Client: A phenylalanine sits among glutamates on a helix of my target, an addiction module antidote protein from Pseudomonadota. What does an antibody Fv need at such a site?

The target: MSYLPTEQDLTTQKFDVVEFLQTEEEMQFYLAEMLEEGTPDEIIQALNDIARARGIAQLAKDTGLGRESLYKTLSQGSKPRFETILSIIRALGMQLSTVPKQEVRIA

The starting design: VH: QVQLQQWGAGLLKPSETLSLTCAVYGGSLSGYRWSWIRQPPGKGLEWIGEIYPSGRTNYNPSLKSRVTMSVDTSKNQFSLKVSSVTAADTAVYFCARGPGFLTTFEVWGKGTTVTVSS VL: QSVLTQPPSASGTPGQRVSISCSGSSSNIGLLSVWWYQQLPGTAPKLLIFANSKRPSGVPDRFSGSKSGTSASLAISGLRSEDEADYYCAAKDLYTRLTVFGTGTKVTVL

Consultant: Every structure and outcome here is a prediction, with no measured affinity behind it. HC and LC mark the antibody's heavy and light chains, each numbered sequentially; residues without either label belong to the target. Your phenylalanine is Phe29.

Client: What does HC S28Q+G31A do?

Consultant: HC Ser28 has no stable contact, while the HC Gly31 backbone hydrogen-bonds to Glu42. The pair is predicted to impair binding severely, and no reliable pose emerges. The loop may depend on glycine's flexibility, though either mutation could be responsible.

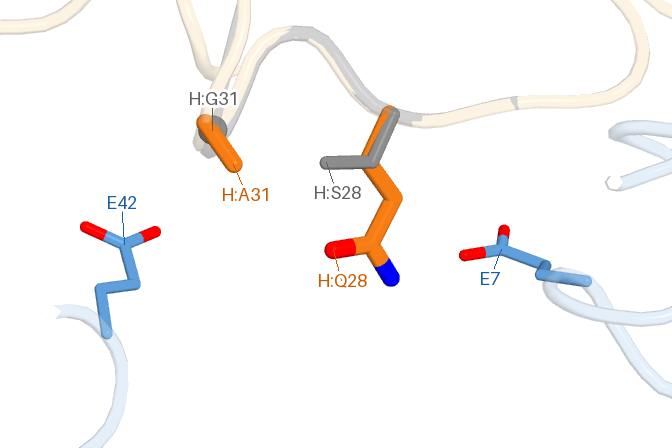
HC S28Q+G31A is overlaid on the earlier pose near Glu7 and Glu42, with old side chains gray, new ones orange and target residues blue. Only one of the repeated predictions is pictured each time, with dashes for its possible hydrogen bonds; some don't hold up in repeat predictions, and the text doesn't count them.

Client: And HC S54R + LC F50K?

Consultant: HC Ser54 hydrogen-bonds to Glu37, and LC Phe50 lies against Phe15, Glu19 and Phe20. Predicted binding is greatly impaired, with no trustworthy pose. Positive charges sound suitable for an acidic target, but burying lysine beside two phenylalanines could be costly.

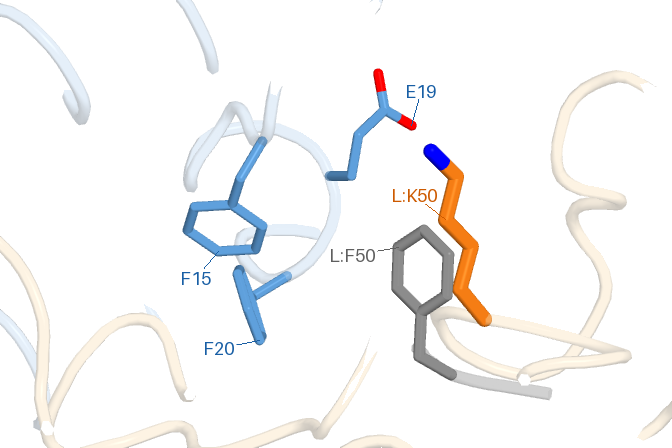
LC F50K is shown with Phe15, Glu19 and Phe20.

Client: How about HC S28D + LC R97T?

Consultant: HC Ser28 has no steady partner, but LC Arg97 forms salt bridges with Glu33 and Glu36. This mutant is predicted to impair binding. Its placement is uncertain, but removing those bridges while adding negative charge probably suits an acidic surface poorly.

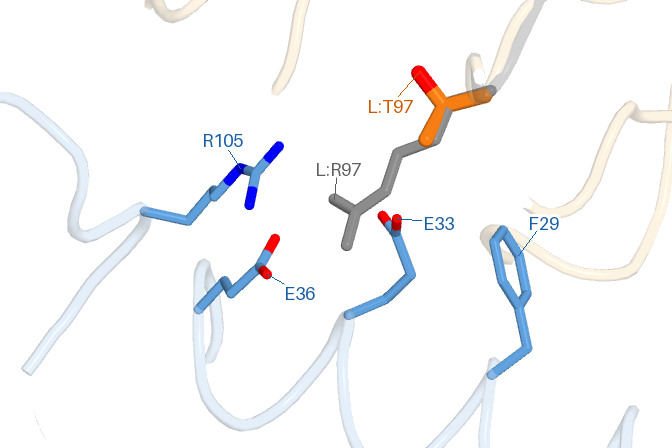
LC R97T is overlaid on the earlier pose near Phe29, Glu33 and Glu36.

Client: What happens with HC F101G + LC L94F?

Consultant: In the third binding loop of each chain, HC Phe101 contacts Glu33, Met34 and Glu37, and LC Leu94 contacts Phe29. The mutations are predicted to improve binding, so this becomes the current lead. HC Gly101 only grazes the helix, while LC Phe94 meets Glu25 and Phe29. The pose shifts, bringing LC Leu31 to Glu25 and LC Lys54 to Glu19, while the Glu42 hydrogen bond and some packing at Phe20 and Gln22 disappear. A ring may fit better beside Phe29 than among glutamates, but neither mutation is tested alone.

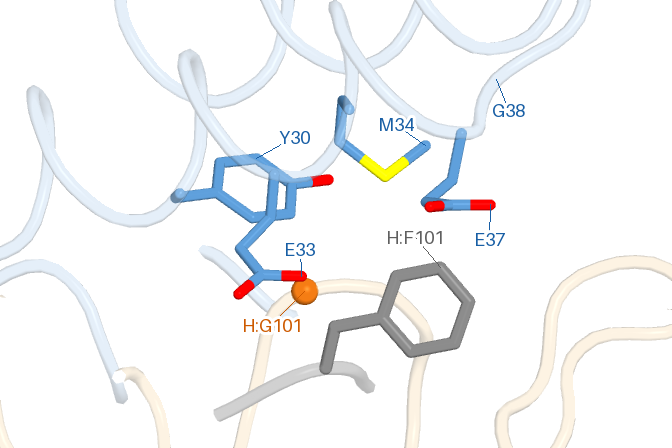
HC F101G is shown with Tyr30, Glu33, Met34 and Glu37.

Client: On that background, what about HC Y52S + LC F50L+D93M?

Consultant: HC Tyr52 hydrogen-bonds to Glu33 and rests on Glu37, LC Phe50 contacts Phe15 and Phe20, and LC Asp93 brushes Phe29. Together they are predicted to impair binding, leaving no dependable pose. Serine is probably too short to do the tyrosine's work.

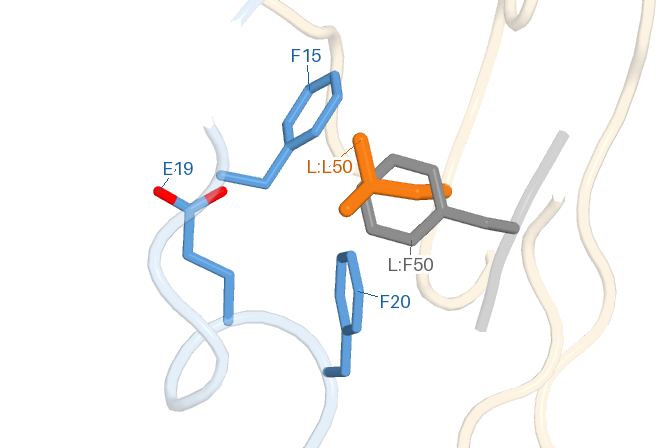
LC F50L appears beside Phe15, Glu19 and Phe20.

Client: And HC T104R + LC F50N?

Consultant: HC Thr104 has no consistent contact in the current lead, and LC Phe50 lies against Phe15 and Phe20. The prediction is impaired binding, without a clear pose. Polar asparagine may be a poor partner for those rings, and the bulky arginine could contribute.

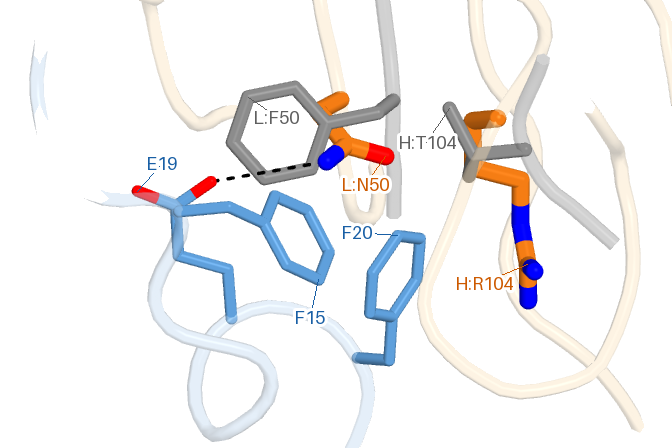
HC T104R + LC F50N is shown with Phe15, Glu19 and Phe20.

Client: What does LC A51S+D93G give?

Consultant: LC Ala51 skims Glu19, Phe20 and Gln22, and LC Asp93 only just reaches Phe29. The mutant is predicted to impair binding sharply and cannot be placed reliably. Such faint contacts don't explain that; altered loop shape is one possibility.

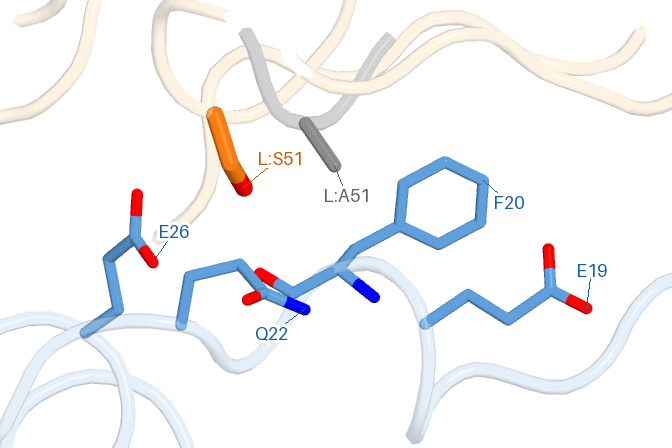
LC A51S is shown with Glu19, Phe20, Gln22 and Glu26.

Client: And LC A51K+R97N?

Consultant: LC Ala51 has those same light contacts, while LC Arg97 lies along Phe29, Ala32 and Glu33 and pairs with Glu33 and Glu36. Modelled binding is heavily impaired, again without a credible pose. Both mutants lacking this arginine fare badly, suggesting its salt bridges matter, although each carries another mutation.

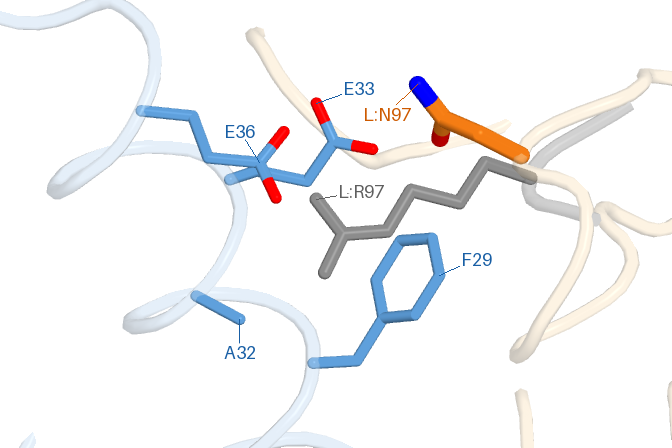
LC R97N is overlaid on the earlier pose beside Phe29, Ala32, Glu33 and Glu36.

Client: How does HC V107Y + LC K54R fare?

Consultant: HC Val107 has no steady contact; LC Lys54 touches Glu19 and hydrogen-bonds to its backbone. Predicted binding is essentially unchanged, so the current lead stays. In a shifted pose, HC Tyr107 reaches Thr12 and LC Arg54 forms a salt bridge with Glu19. New contacts need not bring a net gain.

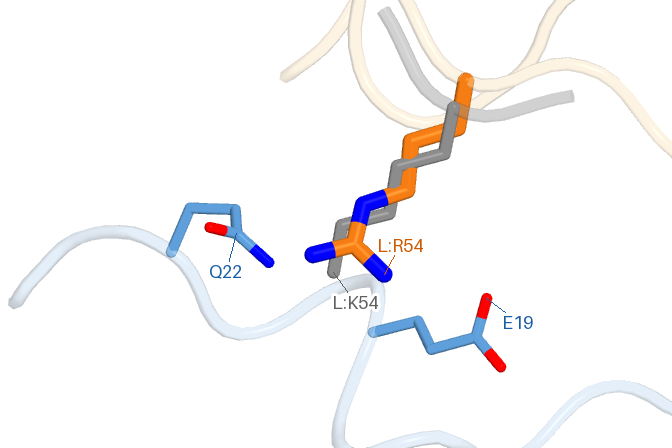
LC K54R is shown with Glu19 and Gln22.

Client: What about HC F105I + LC D93N?

Consultant: HC Phe105 makes no lasting target contact, and LC Asp93 grazes Phe29. This pair is predicted to improve binding and is carried forward. The pose shifts, yet neither new residue steadily touches the target, so contacts don't explain the gain. Removing a negative charge near an acidic target might help, as might repacking beneath the HC loop.

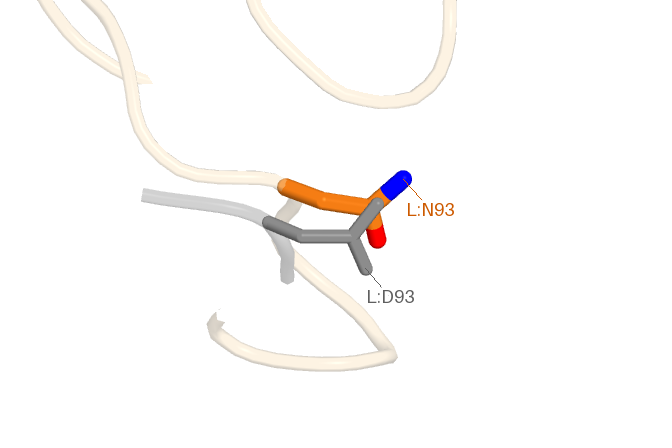
LC D93N is shown with no target residue close enough to draw.

Client: And HC R97H+G100N + LC K54R?

Consultant: HC Arg97 hydrogen-bonds to the Asp9 backbone, HC Gly100 brushes Tyr3, Pro5, Tyr30 and Met34, and LC Lys54 rests on Glu19. Computed binding stays about level, and the mutations are left behind. As the pose moves, HC His97 has no stable contact, HC Asn100 touches only lightly, and HC Tyr52 loses its packing against Glu33. A salt bridge from LC Arg54 to Glu19 may offset the losses.

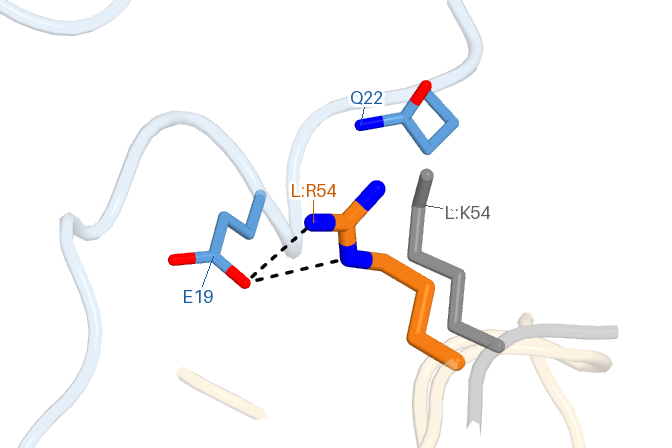
LC K54R appears beside Glu19 and Gln22.

Client: What comes of HC Y52L + LC L31V?

Consultant: HC Tyr52 contacts Tyr3, Glu33 and Glu37, with a hydrogen bond to Glu33; LC Leu31 meets Glu25. These mutations are predicted to impair binding. LC Val31 still reaches Glu25, but HC Leu52 keeps only Glu37. Losing the tyrosine's ring and hydroxyl seems the likelier cause, even though the HC Gly101 backbone picks up a hydrogen bond to Glu33.

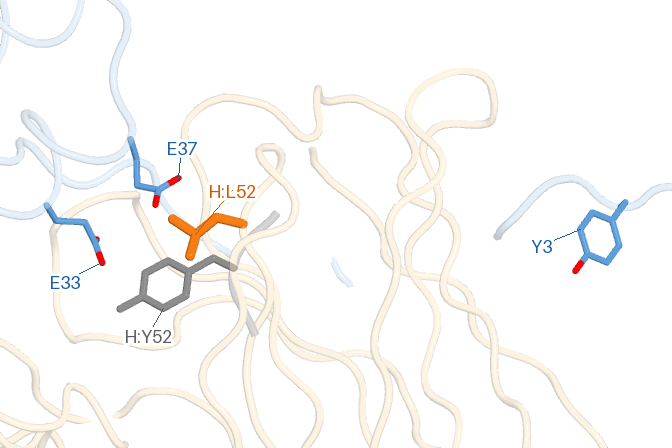
HC Y52L is shown with Tyr3, Glu33 and Glu37.

Client: And HC S30H + LC F50V+R55S?

Consultant: HC Ser30 touches Ser2, LC Phe50 now rests on Phe20, and LC Arg55 has no steady partner. The combination is predicted to improve binding and becomes the current lead. In the shifted pose, HC His30 lies against Glu42 and hydrogen-bonds to it, LC Val50 and LC Ala51 both meet Phe20, and LC Ser55 skims Gln13 and Phe15. The new hydrogen bond or a closer fit around Phe20 could be responsible. LC position 50 apparently needs no ring here, though the earlier leucine mutant warns that a nonpolar replacement guarantees nothing.

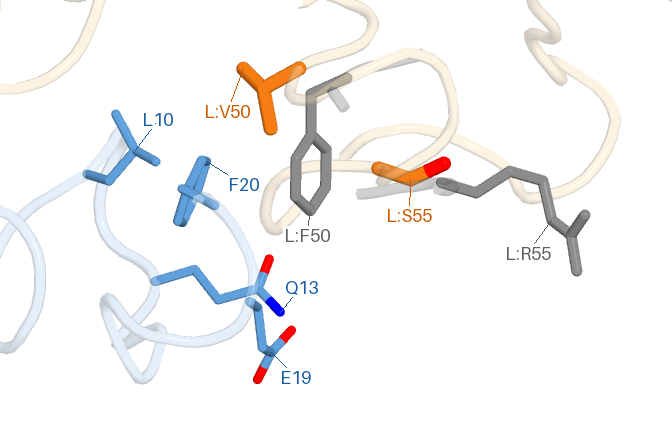
LC F50V+R55S is shown with Leu10, Gln13, Glu19 and Phe20.

Client: How about HC P99I + LC K54R?

Consultant: HC Pro99 has no stable contact, while LC Lys54 lies against Phe15 and already forms a salt bridge with Glu19. Binding is predicted to be impaired. LC Arg54 keeps that bridge and HC Ile99 reaches Pro5 and Leu10, but the pose shifts, gaining contacts at Ser2 and Tyr3 while separating HC His30 from Glu42. Since LC K54R appeared in two neutral mutants, I suspect the loss of proline's backbone constraint.

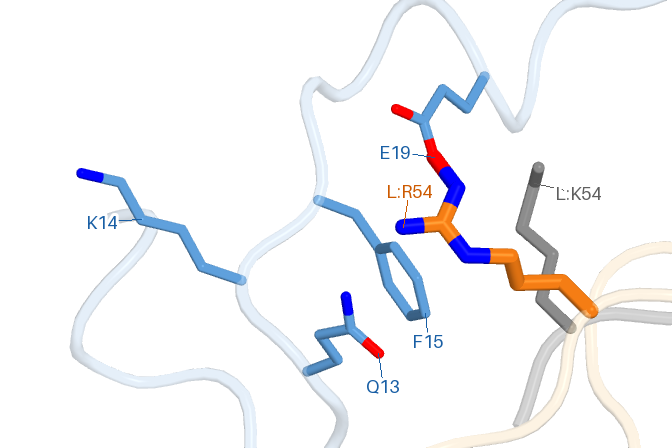
LC K54R is shown with Gln13, Lys14, Phe15 and Glu19.

Client: And HC G101L + LC K54N?

Consultant: HC Gly101 lightly touches Phe29, Tyr30 and Glu33, and LC Lys54 engages Phe15 and Glu19. This mutant is predicted to impair binding. HC Leu101 meets Phe29, but LC Asn54 merely brushes Glu19. The shifted pose gains contacts at Thr12 and Phe15, while HC His30 leaves Glu42 and HC Tyr52 loses packing against Glu33. Added bulk may displace the antibody, and the missing salt bridge could also cost it.

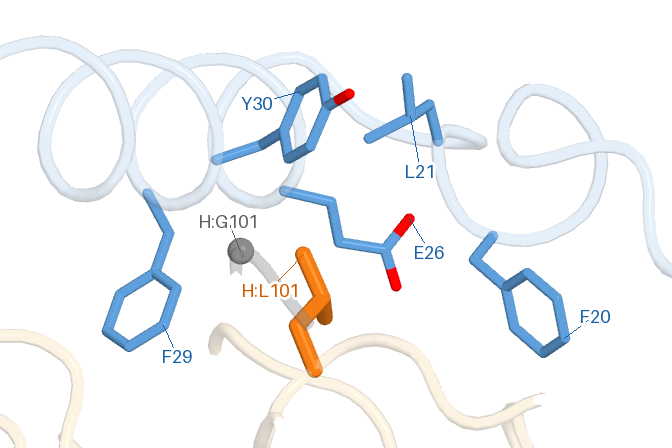
HC G101L is shown near Phe20, Glu26, Phe29 and Tyr30, with the old binder overlaid on the new pose.

Client: What does HC T103V + LC L32K do?

Consultant: HC Thr103 and LC Leu32 both press against Phe29, and the leucine also contacts Glu26. The pair is predicted to impair binding greatly, with no reliable pose. Although lysine could pair with Glu26, its charge may disrupt the packing around Phe29; the lost threonine hydroxyl might matter too.

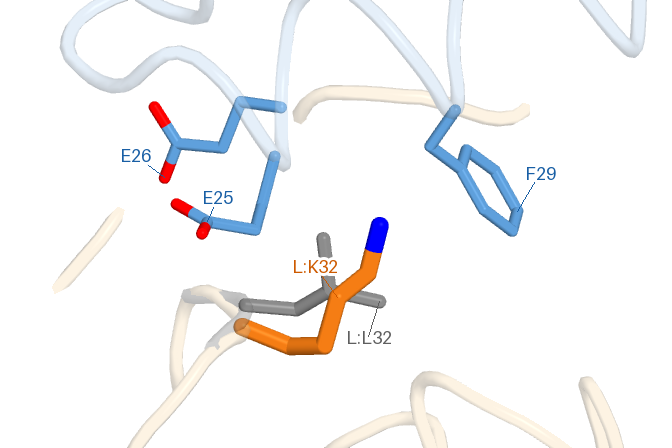
LC L32K is overlaid on the earlier pose near Glu25, Glu26 and Phe29.

Client: Which design comes out best overall?

Consultant: The one carrying HC S30H+F101G+F105I and LC F50V+R55S+D93N+L94F. It is predicted to improve binding greatly over the start, with moderate confidence in the modelled interface.

Its sequence: VH: QVQLQQWGAGLLKPSETLSLTCAVYGGSLHGYRWSWIRQPPGKGLEWIGEIYPSGRTNYNPSLKSRVTMSVDTSKNQFSLKVSSVTAADTAVYFCARGPGGLTTIEVWGKGTTVTVSS VL: QSVLTQPPSASGTPGQRVSISCSGSSSNIGLLSVWWYQQLPGTAPKLLIVANSKSPSGVPDRFSGSKSGTSASLAISGLRSEDEADYYCAAKNFYTRLTVFGTGTKVTVL

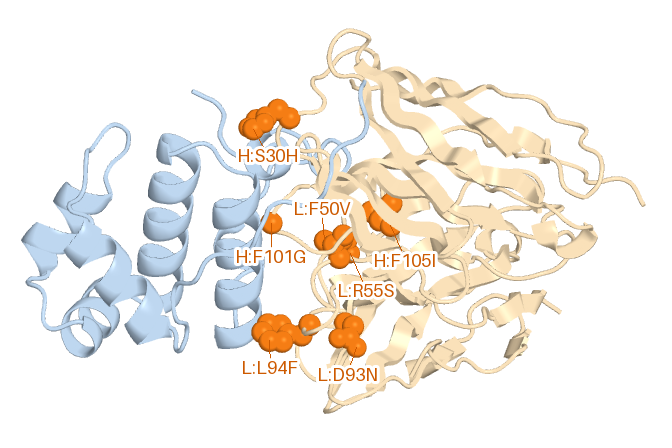
The final complex shows the target in pale blue and the binder in pale orange, with side chains that differ from the start as orange spheres.

Client: So what does this target want from a binder?

Consultant: The predictions favor largely nonpolar packing around its phenylalanines, with polar partners for its glutamates. Phe29 is surrounded by LC Leu32, LC Phe94, HC Thr103 and the long side chains of LC Lys92 and LC Arg97. Phe20 takes aliphatic residues: HC Leu102, LC Val50 and LC Ala51.

They also favor positive charges placed to form salt bridges: LC Arg97 with Glu33 and Glu36, HC Arg56 with Glu36 and Glu37, and LC Lys54 with Glu19. Hydrogen bonds run from HC Tyr52 to Glu33, HC Ser54 to Glu37 and HC His30 to Glu42.

Because the mutations came in groups, single-position rules remain inferences. Still, the predictions favor keeping HC position 101 small, preserving HC Tyr52 and LC Arg97, and avoiding lysine at LC position 32 or polar side chains at LC position 50, where the antibody faces aromatic rings.